The most distinctive residue of this site is a tryptophan on a helix that also carries several arginines. It belongs to a plasmid stabilization protein from an unclassified Acidobacteriota bacterium, and the chain shown may be only one domain of it.

Target sequence: MNVSEPASLELTEAVRWYEERRPGWGSRLFDSVTDALTLIEAYSEIGSVRQGPFSARQFRVRGFPYVIVYRVRSDDIYVVAVAHTSRRPGYWSHRD

The binder is a helical miniprotein of 92 residues, and it is the first baseline.

Starting binder sequence: MSAEERRAYRRRFFRRLEEMVREKMEEFRRIRRAAAGAGVSAAALNRLSDELLYDIGETLINNPETVEAMIELGMSEAEMRRAIYRRIRENL

In silico complex, binder last:
Amino acid sequence: MNVSEPASLELTEAVRWYEERRPGWGSRLFDSVTDALTLIEAYSEIGSVRQGPFSARQFRVRGFPYVIVYRVRSDDIYVVAVAHTSRRPGYWSHRD
Amino acid sequence: MSAEERRAYRRRFFRRLEEMVREKMEEFRRIRRAAAGAGVSAAALNRLSDELLYDIGETLINNPETVEAMIELGMSEAEMRRAIYRRIRENL
């Protein structure tokens, strides 16, 4: 499983945002993301398929307003985004 | 923030919270209806419902608008959870 640089930055920024406001809440978000990634690695087809020029899937981060956007590639799973649900759908579509 | 401004902020936030709960509960009902239509057992429907309702409540407590409201209104996490889950129950 490979996490893209933009997705890694999104996660880091979200964790920082929560932690600054409520100590320990950034850790809760990080744990929920980690749980989601673990399930995706074990069951790569768990996420809902999005329509588009390439097969992207979404899987919800439980208890937080985020989704993991990922692609199943021939040799790995590629995490495209850690997306806040209020952002425009498909804003990440230009990412490799 | 003046007392008047704080009372106005409180009213606006809770109106917004009620909107968010309503939207989430509409989605909850759609998902539950689809599972029932697919022949999911009563026991499985209850488990799915419990998981979805818990996820909704925790997602709302962790929503940025809610996090900011707790700070601005001096509300504890427990107080805000009670307010959220009461509204969820009222929308069942």

The tryptophan is the target's Trp25. Its helical neighbors at the site are Trp17, Tyr18, Arg21 and Arg28. Beside them lie Arg60 and His84 on strands, and a loop running through Arg62, Gly63, Phe64 and Pro65. The surface is therefore both greasy and strongly positive, so a binder has to answer both characters. All structures here are computer models, and every effect on binding is an estimate from them that no experiment has yet tested.

Each mutant below changes the baseline of the moment. Try to guess each answer before reading on.

## Lys24, Glu58 and Glu77

Lys24, on the binder's first helix, has no steady contact with the target. Glu58, on the third, only grazes the target's Gly63. Glu77, on the fifth, lies against the target's Trp25 and forms a salt bridge with its Arg28. Do Lys24→Tyr, Glu58→Asp and Glu77→Lys together make this a weaker binder of the target?

Yes, a much weaker one, by prediction. The model no longer finds a dependable way to dock the mutant, and the baseline stays. A likely contributor is Lys77, which puts a positive charge near the target's Arg28 where a negative one had been. The three edits came together, so none can be blamed alone.

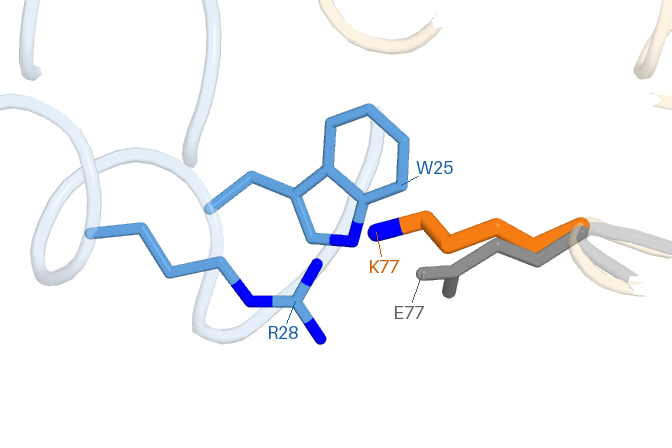
Close-up of Glu77→Lys laid onto the earlier design's pose, with the old side chain in gray, the new one in orange, and the target's Trp25 and Arg28 in blue. Throughout, dashed lines are the polar contacts of just the one model drawn; the discussion ignores those that don't recur across predictions.

## Asp55

Asp55 sits on the binder's third helix. It forms a salt bridge with the target's Arg60, and its side chain hydrogen-bonds to the backbone of the target's Gly63. Should the Asp55→Tyr mutant be considered a downgrade from the baseline?

Yes, a large downgrade in the predictions. No reliable docked arrangement survives, and Asp55 stays. This edit stands alone, so the loss belongs to it. Tyrosine is bulkier and has no negative charge to pair with Arg60, which probably explains much of the damage.

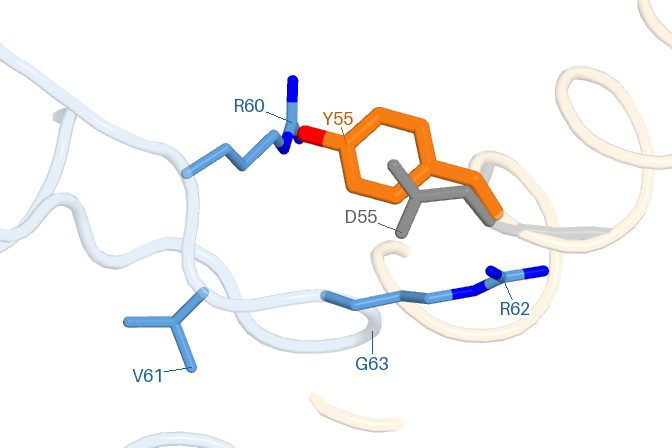
Close-up of Asp55→Tyr laid onto the earlier design's pose, with the target's Arg60, Val61, Arg62 and Gly63.

## Asn62, first edit

Asn62 lies further along the third helix. Its backbone hydrogen-bonds to the target's Tyr18, while its side chain rests on Trp25 and Phe64 and hydrogen-bonds to the backbone of Gly63. Does Asn62→Asp reduce the binder's predicted affinity for the target?

Yes, it reduces it greatly. The two side chains are nearly the same size, yet the modelled complex loses its definition. The baseline is unchanged. The likely difference is chemical: a neutral amide has become a charged acid, which suits this mixed polar and greasy spot less well.

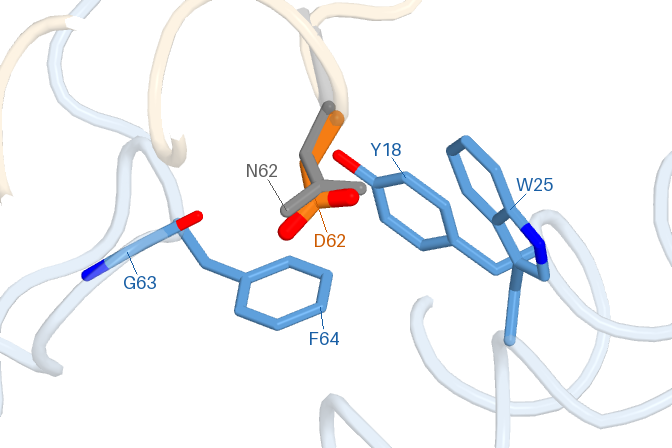
Close-up of Asn62→Asp laid onto the earlier design's pose, with the target's Tyr18, Trp25, Gly63 and Phe64.

## Glu51, Thr59 and Glu77

Glu51, early on the third helix, just reaches the target's Arg62. Thr59, on the same helix, rests on Pro65. Glu77 still covers Trp25 and pairs with Arg28. Is the binder weakened by Glu51→Gln, Thr59→Leu and Glu77→Gln together?

Yes, it is predicted to be a far weaker binder, with no trustworthy placement on the target. The baseline carries on. Glutamine is close to glutamate in size but neutral, so losing the charge opposite Arg28 is a plausible part of the cause. The shares of the three edits cannot be separated.

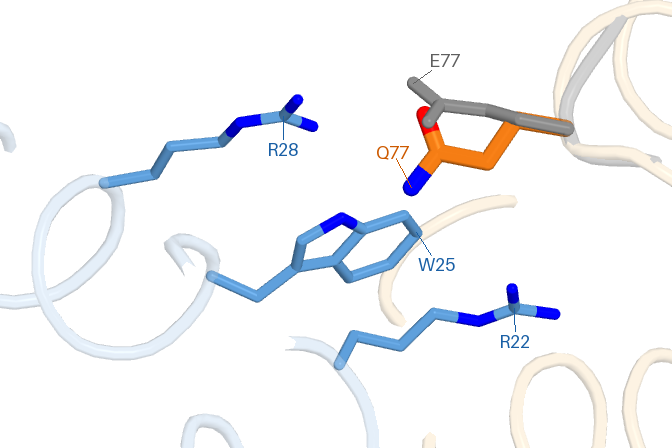
Close-up of Glu77→Gln laid onto the earlier design's pose, with the target's Arg22, Trp25 and Arg28.

## Glu51 and Ile71

Ile71, on the binder's fourth helix, lies against the target's Arg21, and Glu51 again only brushes Arg62. Both edits, Glu51→Asp and Ile71→Val, trim a side chain slightly while keeping its character. Would this mutant count as a downgrade from the baseline?

Yes, and a large one, according to the predictions. The docked pose becomes unreliable, and neither edit is kept. The contacts do not explain why two such mild changes should cost so much, or which of them matters more.

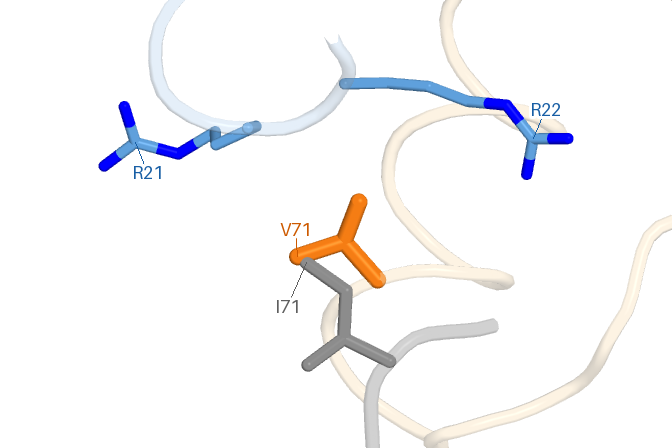
Close-up of Ile71→Val, with the target's Arg21 and Arg22.

## Glu51, Glu58 and Asn62

Here Glu51 and Glu58 make only marginal contact, with Arg62 and Gly63 respectively. Asn62 is the busy one, touching Tyr18, Trp25, Gly63 and Phe64. Do Glu51→Gln, Glu58→Asp and Asn62→Phe reduce the predicted affinity for the target?

Yes, they reduce it severely. The model cannot place this mutant with confidence, and the baseline holds. Phenylalanine might seem a good match for Trp25 and Phe64, but its side chain cannot hydrogen-bond to Gly63 as asparagine's does. That may be part of the cost, though three edits are mixed here.

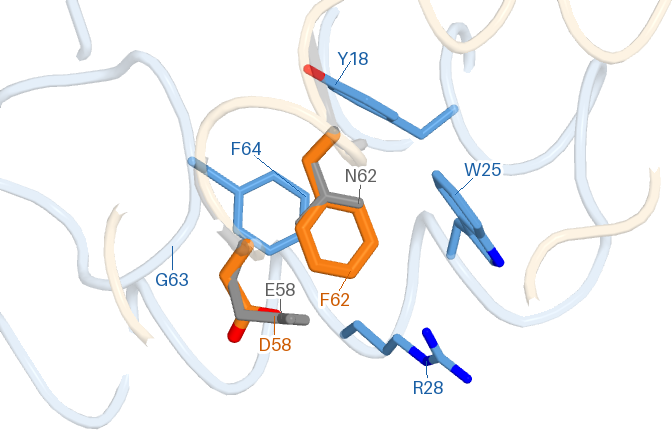
Close-up of Asn62→Phe and Glu58→Asp, with the target's Tyr18, Trp25, Arg28, Gly63 and Phe64.

## Thr59, Ile71 and Arg81

Thr59 covers the target's Pro65 and Ile71 covers its Arg21. Arg81, on the binder's fifth helix, sits close to Arg28, a charge of the same sign. Do Thr59→Val, Ile71→Lys and Arg81→Ser make the binder weaker?

Yes, a weaker binder is expected, though the drop is less extreme than those above. The docking is again uncertain, and the baseline remains. Removing Arg81 ought to ease a repulsion, but Lys71 brings a new positive charge toward Arg21, which may offset any gain.

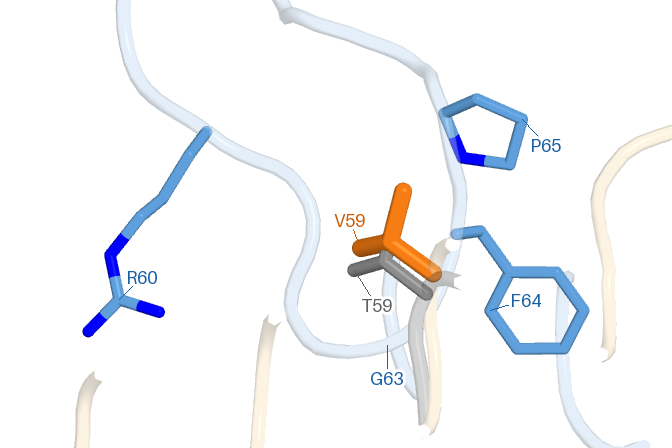
Close-up of Thr59→Val, with the target's Arg60, Gly63, Phe64 and Pro65.

## Glu77 alone

Glu77 has so far changed only in company. It lies on Trp25 and forms a salt bridge with Arg28. Is the single edit Glu77→Tyr a downgrade from the baseline?

Yes, a large predicted downgrade, and this time one edit accounts for all of it. The complex loses its dependable pose, so Glu77 stays. A tyrosine ring could in principle lie against Trp25, but it offers no negative charge to Arg28, and that is the likelier problem.

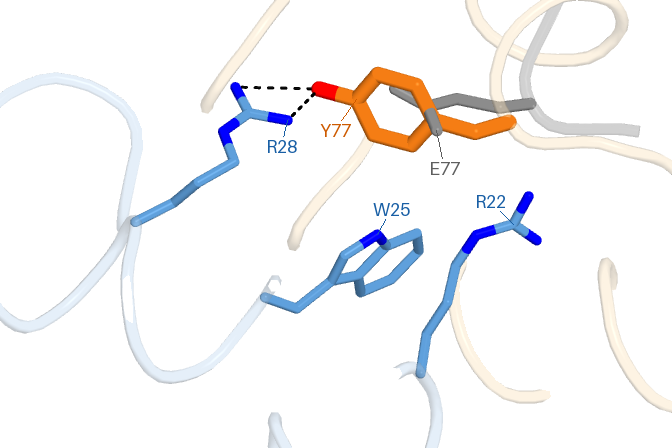
Close-up of Glu77→Tyr, with the target's Arg22, Trp25 and Arg28.

## Asn62, cut back

Asn62 keeps its full set of contacts in the baseline: Tyr18 through its backbone, and Trp25, Phe64 and the backbone of Gly63 through its side chain. Does Asn62→Gly lower the predicted affinity for the target?

Yes, it lowers it greatly, and the model loses its grip on the pose. The baseline is still the starting design. Glycine has no side chain to cover Trp25 and Phe64 or to bond to Gly63, so the loss is unsurprising.

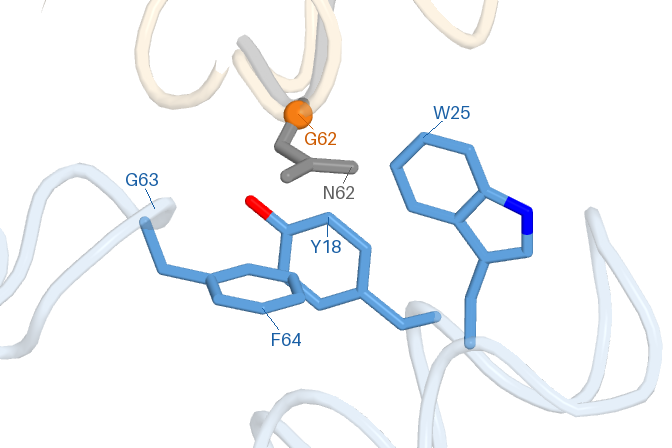
Close-up of Asn62→Gly, with the target's Tyr18, Trp25, Gly63 and Phe64.

## Lys24 and Leu52

Neither Lys24, on the first helix, nor Leu52, on the third, has a steady contact with the target. Is the binder made weaker by Lys24→Trp and Leu52→Glu?

Not weaker; much stronger, in prediction. This mutant becomes the new baseline. Trp24 now covers the target's Pro65 and Thr85, while Glu52 still touches nothing. Nearby, the binder's Phe28 settles on Arg60, Asp55 reaches Arg62 and Thr59 hydrogen-bonds to Arg60. In exchange, Asn62 lets go of Trp25 and Met70 of Arg22. The broad aromatic surface of Trp24 is the likelier source of the gain, but the edits were not tested apart.

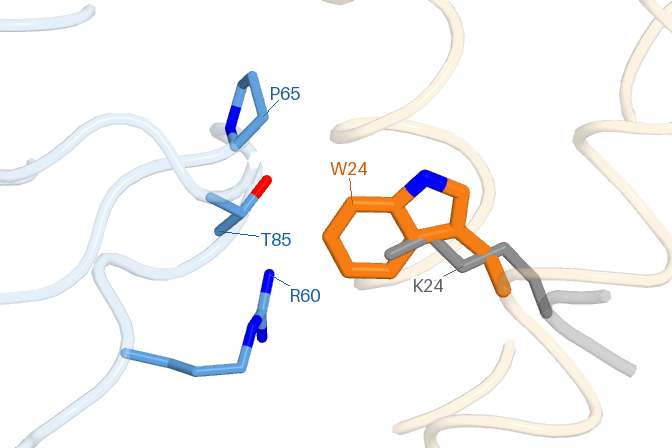
Close-up of Lys24→Trp, with the target's Arg60, Pro65 and Thr85.

## Glu27 and Glu77

In the new baseline, Glu27 on the first helix has no steady contact, and Glu77 still touches Trp25 and pairs with Arg28. Should the mutant with Glu27→Ile and Glu77→Arg be considered a downgrade?

Yes, a large one by prediction, with no credible docked pose. The baseline keeps both glutamates. Arg77 would set a positive charge near Arg28, a probable source of trouble, though Glu27→Ile may contribute.

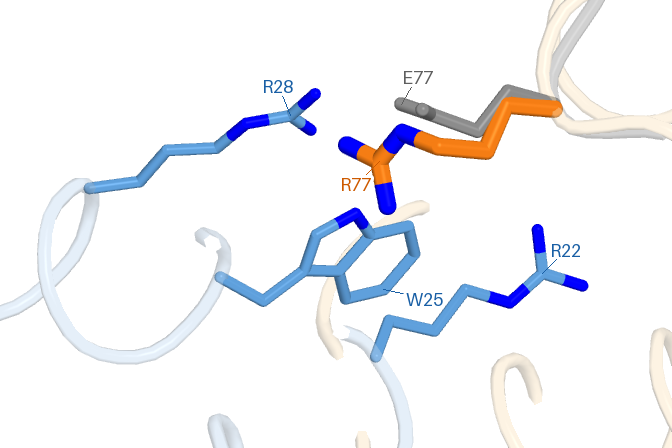
Close-up of Glu77→Arg laid onto the earlier design's pose, with the target's Arg22, Trp25 and Arg28.

## Phe28 and Ile61

Phe28, on the first helix, lies against the target's Arg60. Ile61, on the third, makes slight contact with Trp25. Do Phe28→Asn and Ile61→Leu reduce the predicted affinity?

Yes, they reduce it greatly, and neither is adopted. Asn28 has no steady contact, Leu61 touches Trp25 as lightly as before, and the binder's Glu51 loses a salt bridge with Arg62. The smaller, polar asparagine probably gives up the cover that phenylalanine provided over Arg60, although the edits came as a pair.

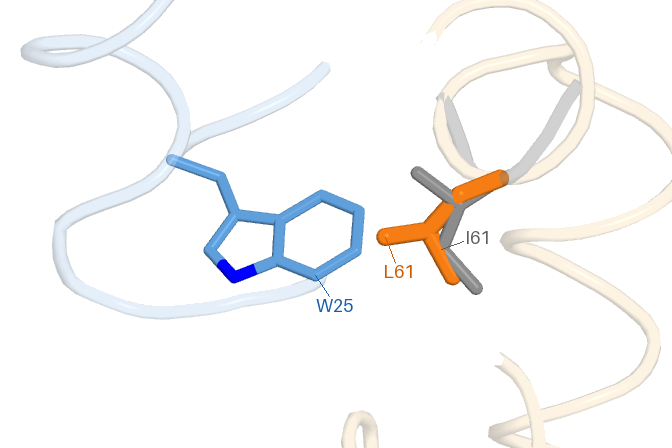
Close-up of Ile61→Leu, with the target's Trp25.

## Asn63

Asn63 sits in the loop between the binder's third and fourth helices, just within reach of the target's Pro65. Does the single edit Asn63→His make a weaker binder?

Not weaker; stronger, the predictions say, and His63 joins the baseline. It now lies firmly against Pro65, and the neighboring Pro64 gains contact with the target's His84. Glu51 loses its salt bridge with Arg62, evidently an affordable price. Histidine's larger ring probably covers the proline better than asparagine could.

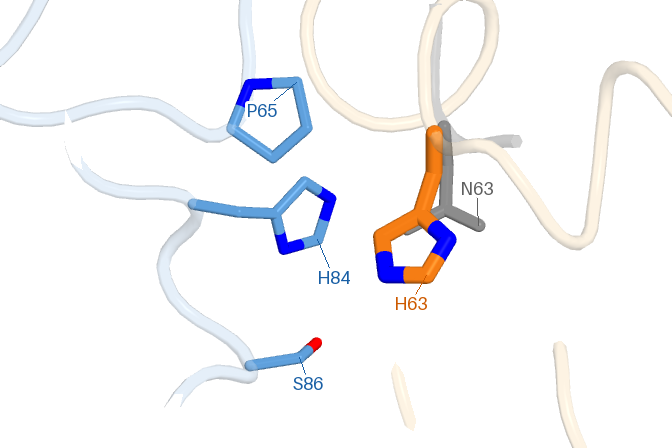
Close-up of Asn63→His, with the target's Pro65, His84 and Ser86.

## Glu51, Asp55 and Glu77

In this baseline Glu51 merely brushes Arg62. Asp55 pairs with Arg60, touches Arg62 and hydrogen-bonds to the backbone of Gly63. Glu77 rests on Trp25 and hydrogen-bonds to it. Is the mutant with Glu51→Leu, Asp55→His and Glu77→Tyr a downgrade?

Yes, a large predicted downgrade, without a convincing pose, and the baseline stands. Three acids vanish from a binder facing an arginine-rich surface, which is probably costly. How the cost divides among them is unknown.

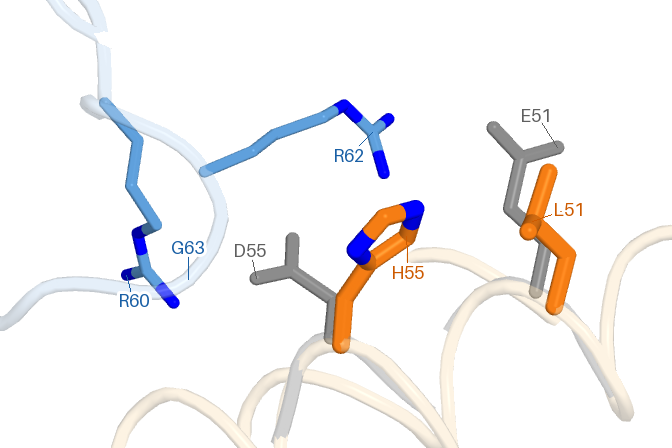
Close-up of Asp55→His and Glu51→Leu, with the target's Arg60, Arg62 and Gly63.

## Tyr54 and Glu58

Both residues lie on the third helix and touch the target lightly, Tyr54 at Arg62 and Glu58 at Gly63. Do Tyr54→Ala and Glu58→Trp reduce the binder's predicted affinity?

Yes, they reduce it, plainly but not drastically, so the baseline is kept. Trp58 does gain a fuller contact with Gly63, while Ala54 loses touch altogether. Arg81 also moves out of its uneasy closeness to Arg28. These contacts do not fully explain the decline.

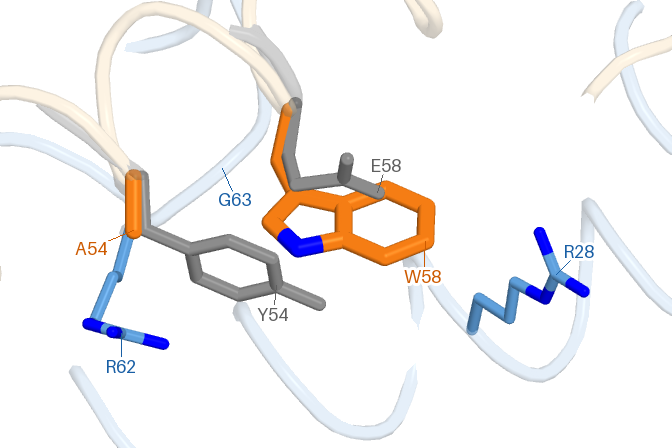
Close-up of Glu58→Trp and Tyr54→Ala, with the target's Arg28, Arg62 and Gly63.

## Glu51, Asn62 and Val67

Glu51 has only its faint contact with Arg62. Asn62 bonds to Tyr18 through its backbone and to the backbone of Gly63 through its side chain, and lies on Phe64. Val67, on the fourth helix, nestles among Trp17, Arg21 and Trp25. Is the binder weaker with Glu51→Gln, Asn62→Ile and Val67→Trp?

Yes, a much weaker binder is predicted, its pose unresolved, and the baseline is unchanged. Isoleucine's side chain cannot hydrogen-bond to Gly63, and tryptophan is far larger than the valine it replaces. Either could be at fault.

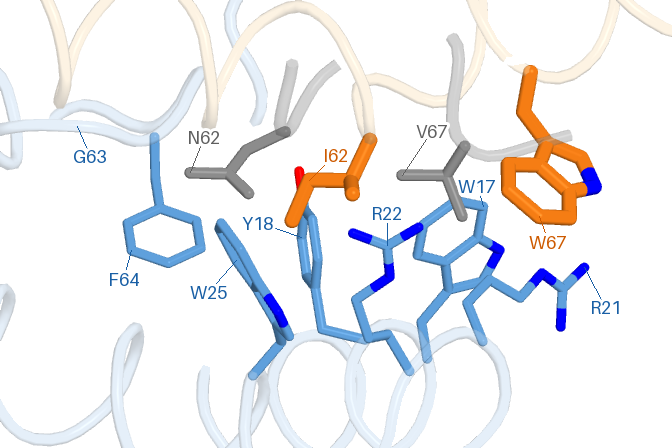
Close-up of Asn62→Ile and Val67→Trp, with the target's Trp17, Tyr18, Arg21, Arg22, Trp25, Gly63 and Phe64.

## Tyr54, Glu58 and Asn62

The contacts are those just described: Tyr54 and Glu58 lightly placed at Arg62 and Gly63, and Asn62 bonded to Tyr18 and Gly63 and resting on Phe64. Should Tyr54→Glu, Glu58→Asp and Asn62→Gln be considered a downgrade?

No, an upgrade, by prediction, and all three edits enter the baseline. Glu54 and Asp58 both form salt bridges with Arg62, and Asp58 sits more firmly on Gly63. Gln62 keeps the earlier bonds and the contact with Phe64, regains Trp25 and adds a hydrogen bond to Arg28. Thr59 gives up its bond to Arg60. New negative charge beside Arg62 and a longer amide at position 62 probably both help, but their shares are not known.

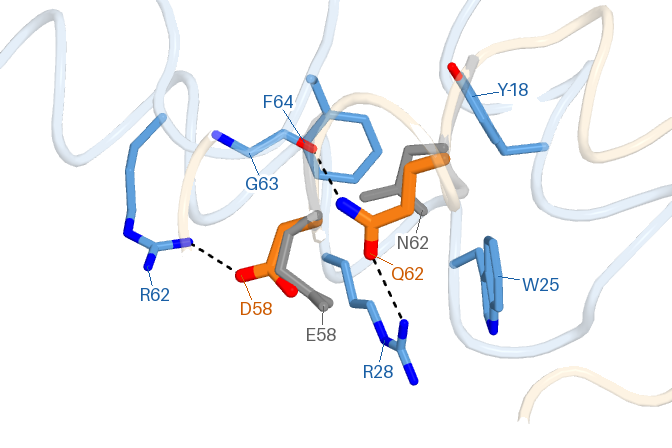
Close-up of Asn62→Gln and Glu58→Asp, with the target's Tyr18, Trp25, Arg28, Arg62, Gly63 and Phe64.

## The best design

This last mutant is the best overall, and is predicted to bind far better than the starting design.

Final binder sequence: MSAEERRAYRRRFFRRLEEMVREWMEEFRRIRRAAAGAGVSAAALNRLSDEELEDIGDTLIQHPETVEAMIELGMSEAEMRRAIYRRIRENL

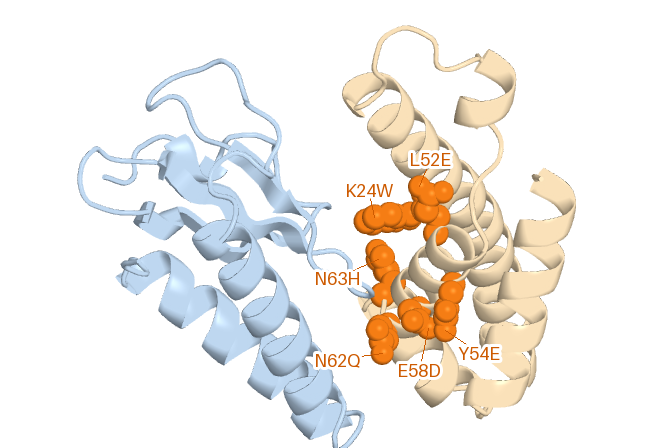
The whole final complex, with the target in pale blue, the binder in pale orange, and the side chains that differ from the start shown as orange spheres.

## What this target wants from a binder

The predictions favor acids on the third helix, facing the target's arginines. Asp55 serves Arg60, and replacing it with tyrosine alone is enough to spoil the model. Glu54 and Asp58 serve Arg62 in the best design, though they arrived with Gln62, and Asp58 also appeared in two losing mixtures.

Position 62 favors a neutral amide. Aspartate and glycine fail there on their own, and phenylalanine and isoleucine fail in mixtures. Glutamine appears in the best design, bridging Trp25, Arg28 and the Gly63 loop.

Position 77 favors glutamate, beside Trp25 and near Arg28. Tyrosine fails alone, and lysine, arginine and glutamine fail in company. Positive charge here looks especially unwise.

Around Pro65, the predictions favor rings: His63, supported by a single edit, and Trp24, whose gain came alongside Leu52→Glu. Phe28 over Arg60 also looks worth keeping, since its swap to asparagine belonged to a losing pair.

Thr59, Val67 and Ile71 are best left alone for now. Every replacement tried there lost, but always alongside other edits, so the evidence is suggestive only. Arg81 remains an open question: it sits near the like-charged Arg28, yet its only replacement came within a losing mixture.